# Minibinder interface with general stress protein 69

The target is bacterial general stress protein 69.

Target sequence: MKFRAFGKTQWQISAVSMGCWNIGGQWGEVAEDVAIDTIHAAFDMGVNLFDTADSYGMGRSESLVGKALKDRRDKVHIATKVGNWGRKLNAPLSFASVYHVVNCCHASLHRLQTDYIDFYQCHIPSPDNTEIFLEAFDMLEKEGKIRAWGISTNDVAAVRAFNRDGRCSGCQINYSILNRTPEKDILPYCQQNNIGVLLRGPIGQGLLAGKFTAETRFDDSVREAWNDGKAREKFLKNLAKVEQLRFLEKPGRALVQAALQFTLAHPAVTCPIPGMKNPDQARSNAAAADGELTAEELARIDQAFPPGTAV

Starting binder: SDDDEKKEIIKKLKKIIKDLDNIVFKIVIISHKLKKSGRYKLSDILNWISIKLIDIILMLLGILDEVDDDD

All structures and binding effects here are computed, not measured, and only experiments could confirm them.

## The binder's helices, from target His110 to Lys88

Design 1 makes Trp48Leu and Gly62Ser in the binder's second helix, with essentially no predicted change from the incumbent, the starting binder. Leu48 gives up the tryptophan's packing against target His110. Ser62, where glycine only grazes target Met58, rests against Met58 and Gln26 and forms a backbone hydrogen bond to the latter. Loss and gain may cancel, and neither substitution is kept.

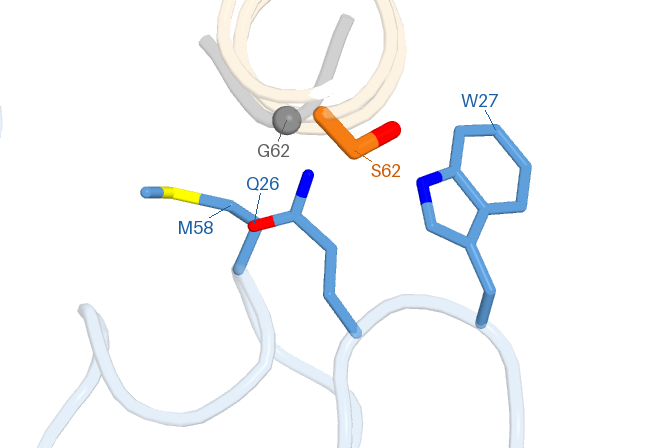
Gly62Ser beside target Gln26, Trp27 and Met58, with the old residue gray, the new one orange and the target blue. Only one of the repeated predictions is pictured each time, with dashes for its possible hydrogen bonds; the description keeps to bonds found in a majority of the models.

The Ile51Lys and Asp65Asn variant, also on the second helix, should bind less tightly than the incumbent. Originally Ile51 lies against target His106 and Ala107, and Asp65 forms a salt bridge with target Lys88. The variant has no reliable placement, but lysine plausibly suits a nonpolar contact near target Arg111 poorly. The pair is dropped.

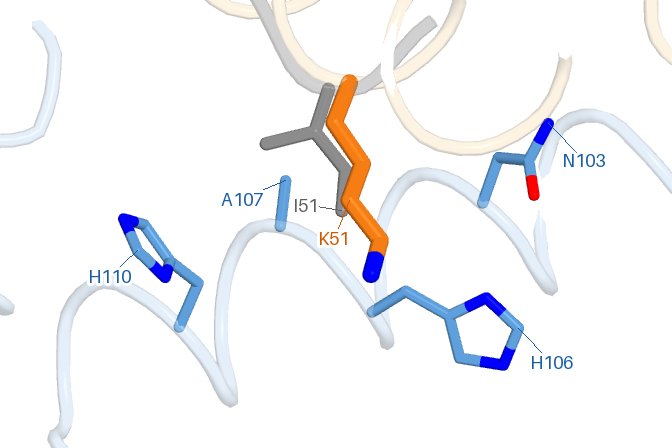
Ile51Lys with target Asn103, His106, Ala107 and His110.

Adding Phe25Gly and Val28Ala to the first helix should make binding tighter, and this design becomes the incumbent. Position 25 loses its contact with target Ser97 and merely brushes His100. Ala28 still meets target Tyr99 but releases Asn103, which now packs and hydrogen-bonds with binder Ser50. Less bulk may let the helices settle better, though neither substitution can be credited alone.

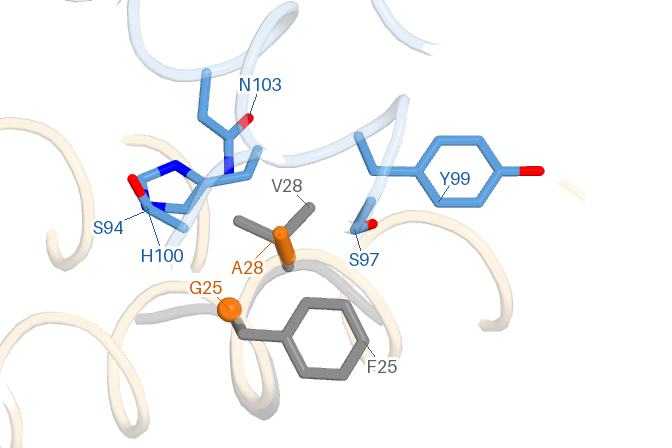
Val28Ala and Phe25Gly near target Ser97, Tyr99, His100 and Asn103.

With Ile57Thr and Asp65Glu in the second helix, predicted binding is level with the incumbent. Threonine, branched like isoleucine, stays against target Trp85. Glu65 still touches target Lys88 but without the salt bridge, a hint that the bridge is dispensable. The incumbent stands.

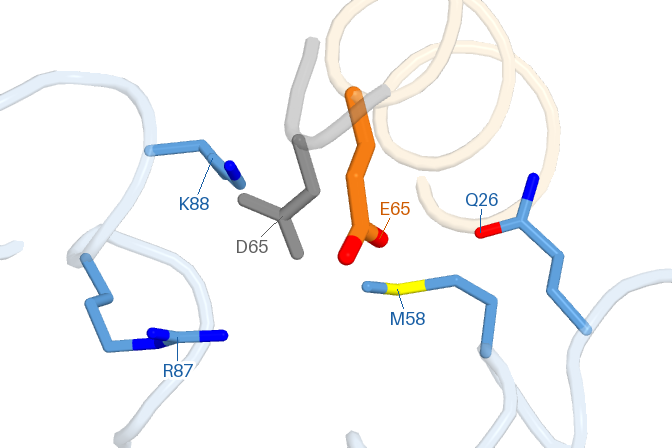
Asp65Glu among target Gln26, Met58, Arg87 and Lys88.

## The second helix over target Trp85

The Ile54Pro and Glu66Gln variant should bind far less tightly than the incumbent and is discarded. Binder Ile54 normally nestles among target Trp85, Asn103, Cys104 and Ala107, while Glu66 scarcely reaches target Gln26 and Trp27. No dependable bound structure emerges. Proline is the likelier cause, since it breaks the helix's backbone hydrogen bonding at a central contact.

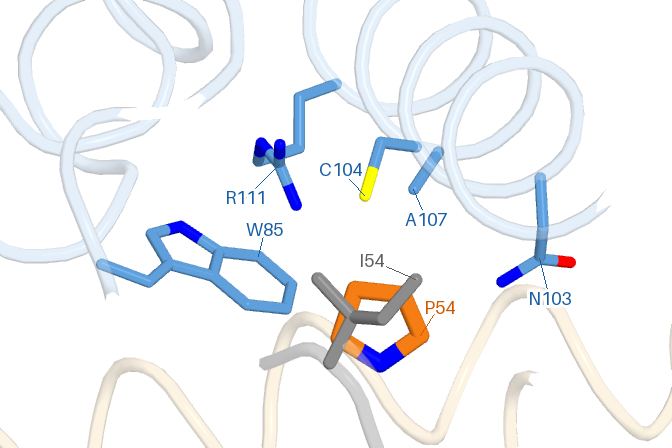
Ile54Pro with target Trp85, Asn103, Cys104, Ala107 and Arg111.

Adding Val24Leu to the first helix and Leu58Glu to the second should make binding much weaker, so neither stays. In the incumbent, Val24 touches target His100, and Leu58 fits against target Asp54, Met58 and Trp85. The new pose is uncertain, but glutamate would put a negative charge against greasy side chains and beside an aspartate.

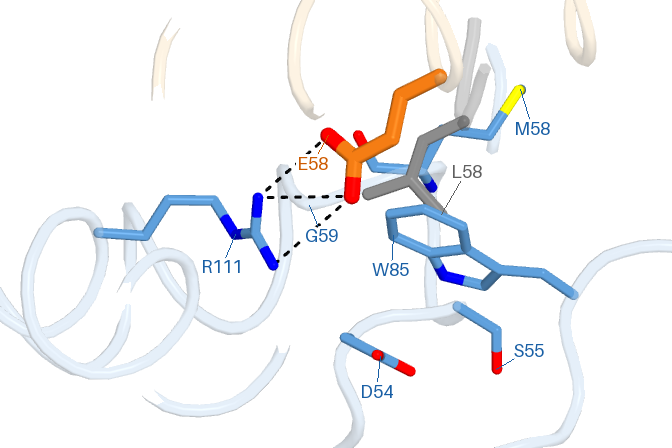
Leu58Glu among target Asp54, Ser55, Met58, Trp85 and Arg111.

Leu58Val with Asp69Ser is a large predicted regression from the incumbent, and is also dropped. Binder Asp69 ordinarily contacts target Ser221 from the end of the second helix. Without a trustworthy pose the new contacts are unknown. Valine is nonpolar but shorter than leucine, so position 58 may need reach as well as hydrophobicity.

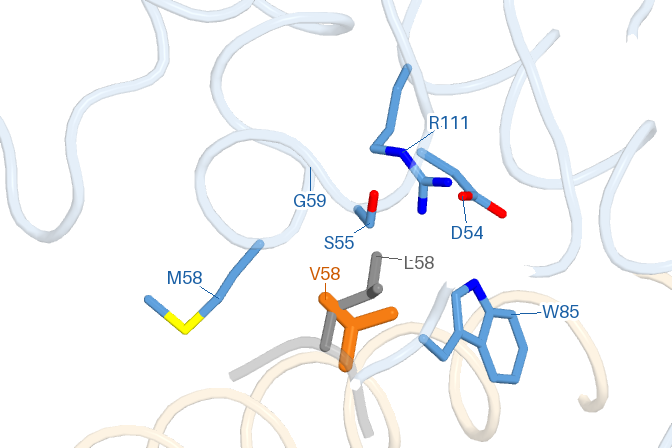
Leu58Val with target Asp54, Met58, Gly59 and Trp85.

## Target loop 85–94 and the Tyr99 helix

The Asp21Asn and Asp65Arg variant should bind more tightly than the incumbent, and replaces it. On the first helix, Asn21 keeps hydrogen bonds to target His100 and the Ser94 backbone and still rests on Leu93, while losing contact with Trp85 and the other Ser94 bond. Arg65 abandons target Lys88 and only skims Gln26 and Leu89. Binder Lys14, Ile17 and Leu64 gain packing on target Ala91, Leu93 and Leu89, respectively. A neutral amide may be easier to bury than aspartate, although the two substitutions are not separated.

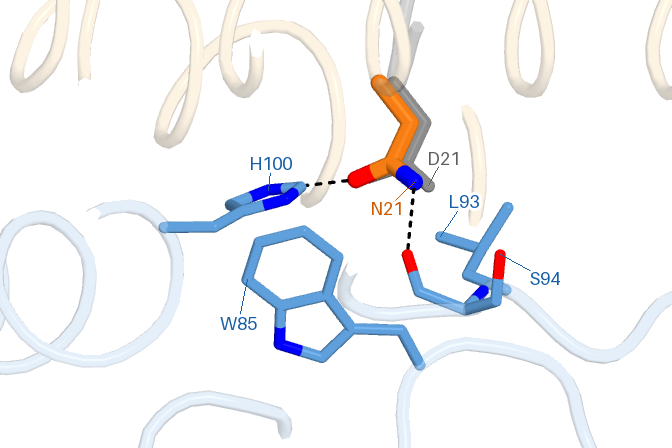
Asp21Asn beside target Trp85, Leu93, Ser94 and His100.

Adding Val24Leu and His32Asp to the first helix should make binding weaker, and the incumbent stays. Leucine engages target His100 more fully than valine, and Asp32 preserves the histidine's packing and hydrogen bond with target Tyr99. Binder Asp68 leaves target Leu89, but the contacts offer little explanation.

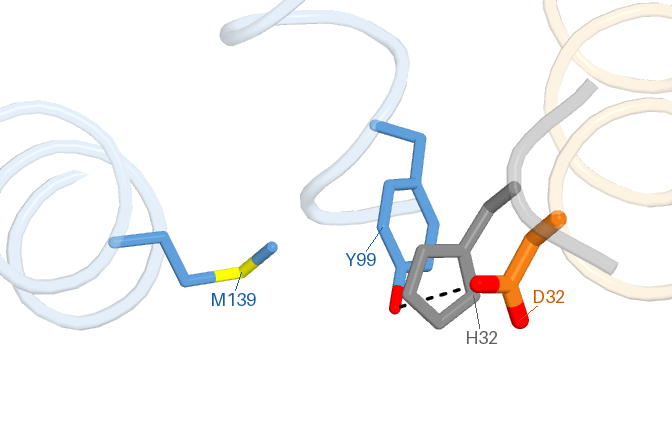
His32Asp next to target Tyr99 and Met139.

Ile51Leu with Ile54Met is predicted to be a large step down from the incumbent and is not kept. Leu51 holds target Ala107 and His110 but loses His106, while Met54 touches the same residues as the isoleucine. Both remain hydrophobic, which suggests that the target is sensitive to shape at one or both of these second-helix positions.

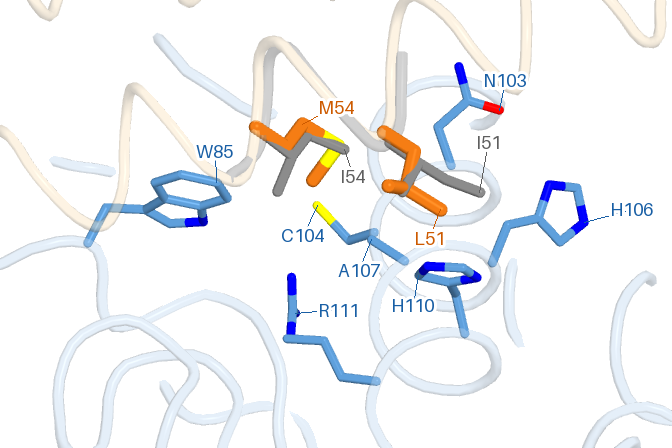
Ile54Met and Ile51Leu facing target Trp85, Asn103, Cys104, His106, Ala107 and His110.

The Ala28Tyr and His32Phe variant should bind much less tightly than the incumbent, which remains. Tyr28 extends beyond target Tyr99 to Val102 and Asn103, but Phe32 cannot hydrogen-bond to Tyr99 and has no stable contact. The first helix also loses its packing on target Ala91 and Leu93, and the salt bridge from binder Lys35 to target Glu143. Bulk at position 28 may wedge this helix away.

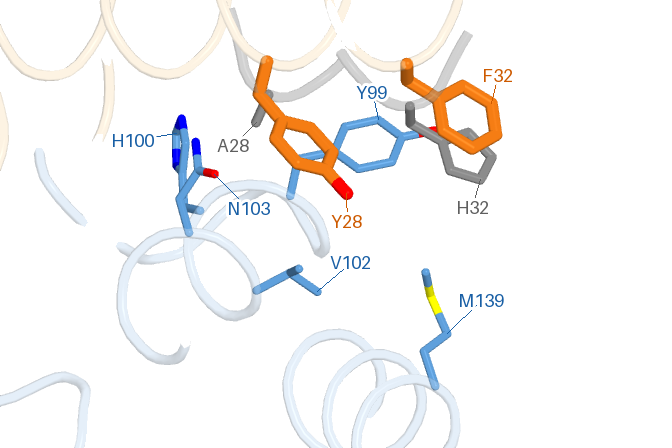
Ala28Tyr and His32Phe with target Tyr99, His100, Val102, Asn103 and Met139.

Adding Ile17Phe to the first helix and Gly62Met to the second should weaken binding, so both are left behind. Phe17 meets target Ala91 instead of Leu93, and Met62 presses on target Met58, which glycine hardly reaches. The binder shifts, and its Lys14 and Asp68 lose target Ala91 and Leu89. The larger side chains may make room by displacing it.

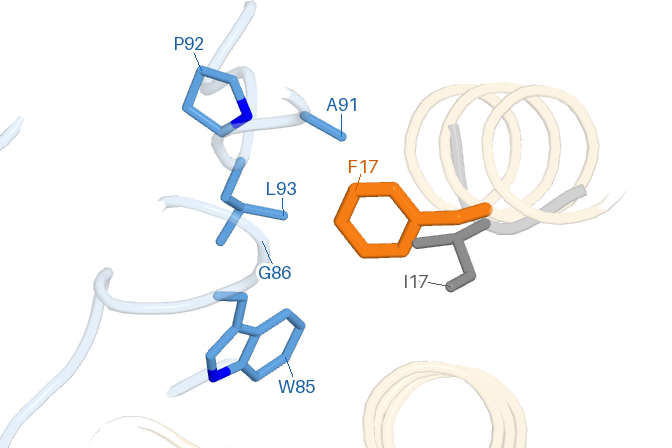
Ile17Phe along target Trp85, Gly86, Ala91, Pro92 and Leu93.

## The edges and centre of the interface

Met59Leu with Glu66Gln, both on the second helix, is a predicted improvement and becomes the incumbent. Leu59 turns a marginal contact with target Met58 into nonpolar packing, while Gln66 lets go of target Trp27. Binder Lys14 gains a hydrogen bond to the target Asn90 backbone, and Arg65 replaces Asp68 against target Leu89. Glutamine's acceptability here points further to proline as the trouble in the Ile54Pro design.

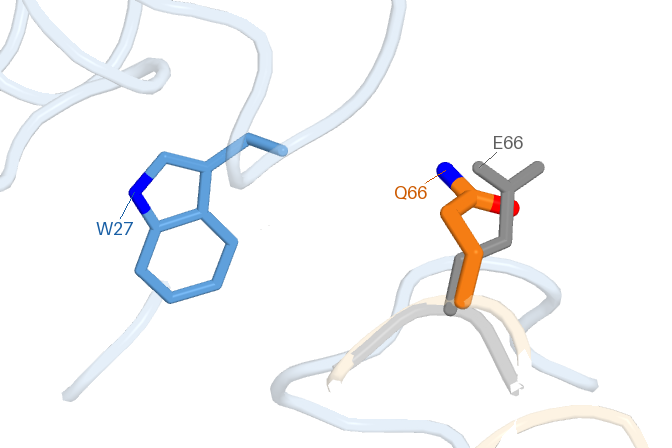
Glu66Gln near target Trp27.

The Lys18Arg and His32Glu variant should bind less tightly than the incumbent and is set aside. Arg18 lies on target Leu93, which lysine only grazes, but Glu32 touches target Tyr99 without the hydrogen bond. Binder Lys14 also loses target Asn90 and Ala91, so one new contact seems not to repay losses along the first helix.

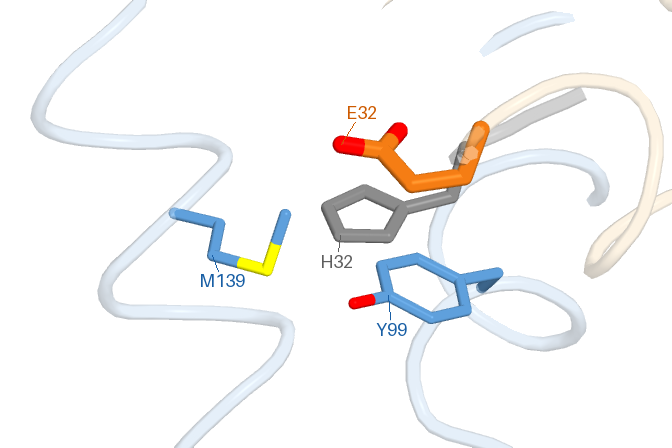
His32Glu beside target Tyr99 and Met139.

Adding Val24Thr, Ser50Leu, Ile57Val and Ile63Val should make binding tighter, and the four enter the incumbent. Thr24, like valine, remains barely in reach of target His100. On the second helix, Leu50 packs against target Asn103 without serine's hydrogen bond, Val57 stays on target Trp85, and Val63 loses a faint contact with target Met58. Binder Arg65 gains a hydrogen bond to target Ser221. The contacts do not single out a cause.

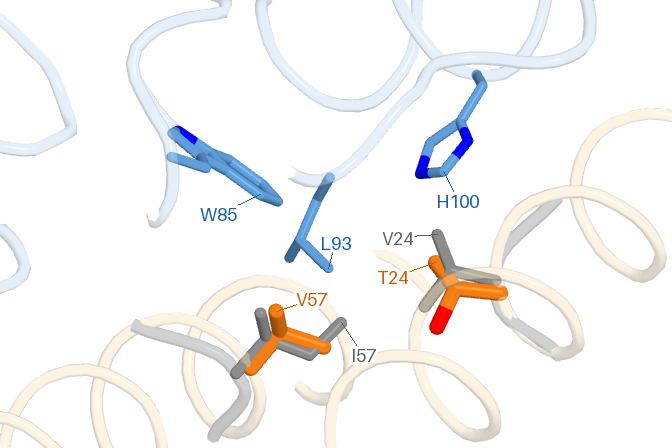
Ile57Val and Val24Thr with target Trp85, Leu93 and His100.

Asn21Ile, Trp48Lys, Val57Phe and Asp69Asn together are predicted to fall far below the incumbent, and none is kept. Ile21 touches target His100 but leaves Leu93 and cannot make the asparagine's hydrogen bonds. Lys48 loses target His110, and Asn69 loses a slight contact with target Ser221. Phe57 reaches past target Trp85 to His100. The binder moves, with its Lys14 sliding from target Asn90 and Ala91 to Leu89. Lost hydrogen bonds and crowding could both contribute.

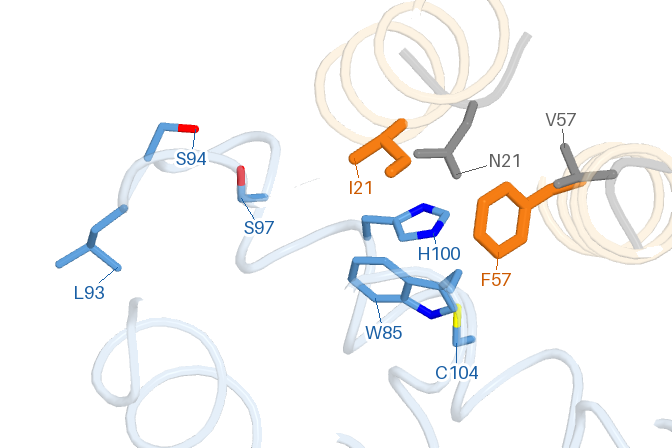
Asn21Ile and Val57Phe among target Trp85, Leu93, Ser94, Ser97, His100 and Cys104.

## The whole interface

The best design overall carries Asp21Asn, Val24Thr, Phe25Gly, Val28Ala, Ser50Leu, Ile57Val, Met59Leu, Ile63Val, Asp65Arg and Glu66Gln. It is predicted to bind far better than the starting binder, with a confidently modelled interface.

Final binder: SDDDEKKEIIKKLKKIIKDLNNITGKIAIISHKLKKSGRYKLSDILNWILIKLIDIVLLLLGVLRQVDDDD

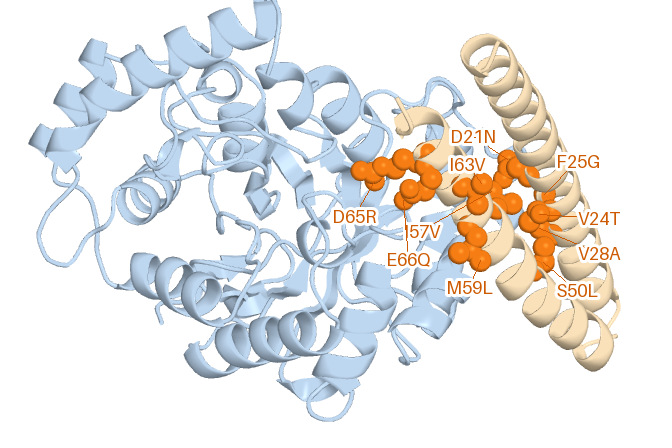
The final complex, with the target pale blue, the binder pale orange and side chains that differ from the start as orange spheres.

On the binder's second helix, the predictions favor a closely fitted aliphatic face: Ile51 on target His106, Ala107 and His110, Ile54 between target Trp85 and the 103–107 stretch, and Leu58 against target Asp54, Met58 and Trp85. Binder Val57 and Leu61 also cover Trp85, and Asp55 pairs with target Arg111. Position 65 need not be acidic.

On the first helix, they favor small residues at 25 and 28, with hydrogen-bonding side chains on either side: Asn21 for target Ser94 and His100, and His32 for target Tyr99. Binder Lys14 and Ile17 hold the target's 89–93 loop.

Although the evidence comes from combined substitutions, the predictions argue against charge, proline or altered shape in the 51, 54 and 58 core, aromatic bulk at 17, 28 or 57, and replacing His32.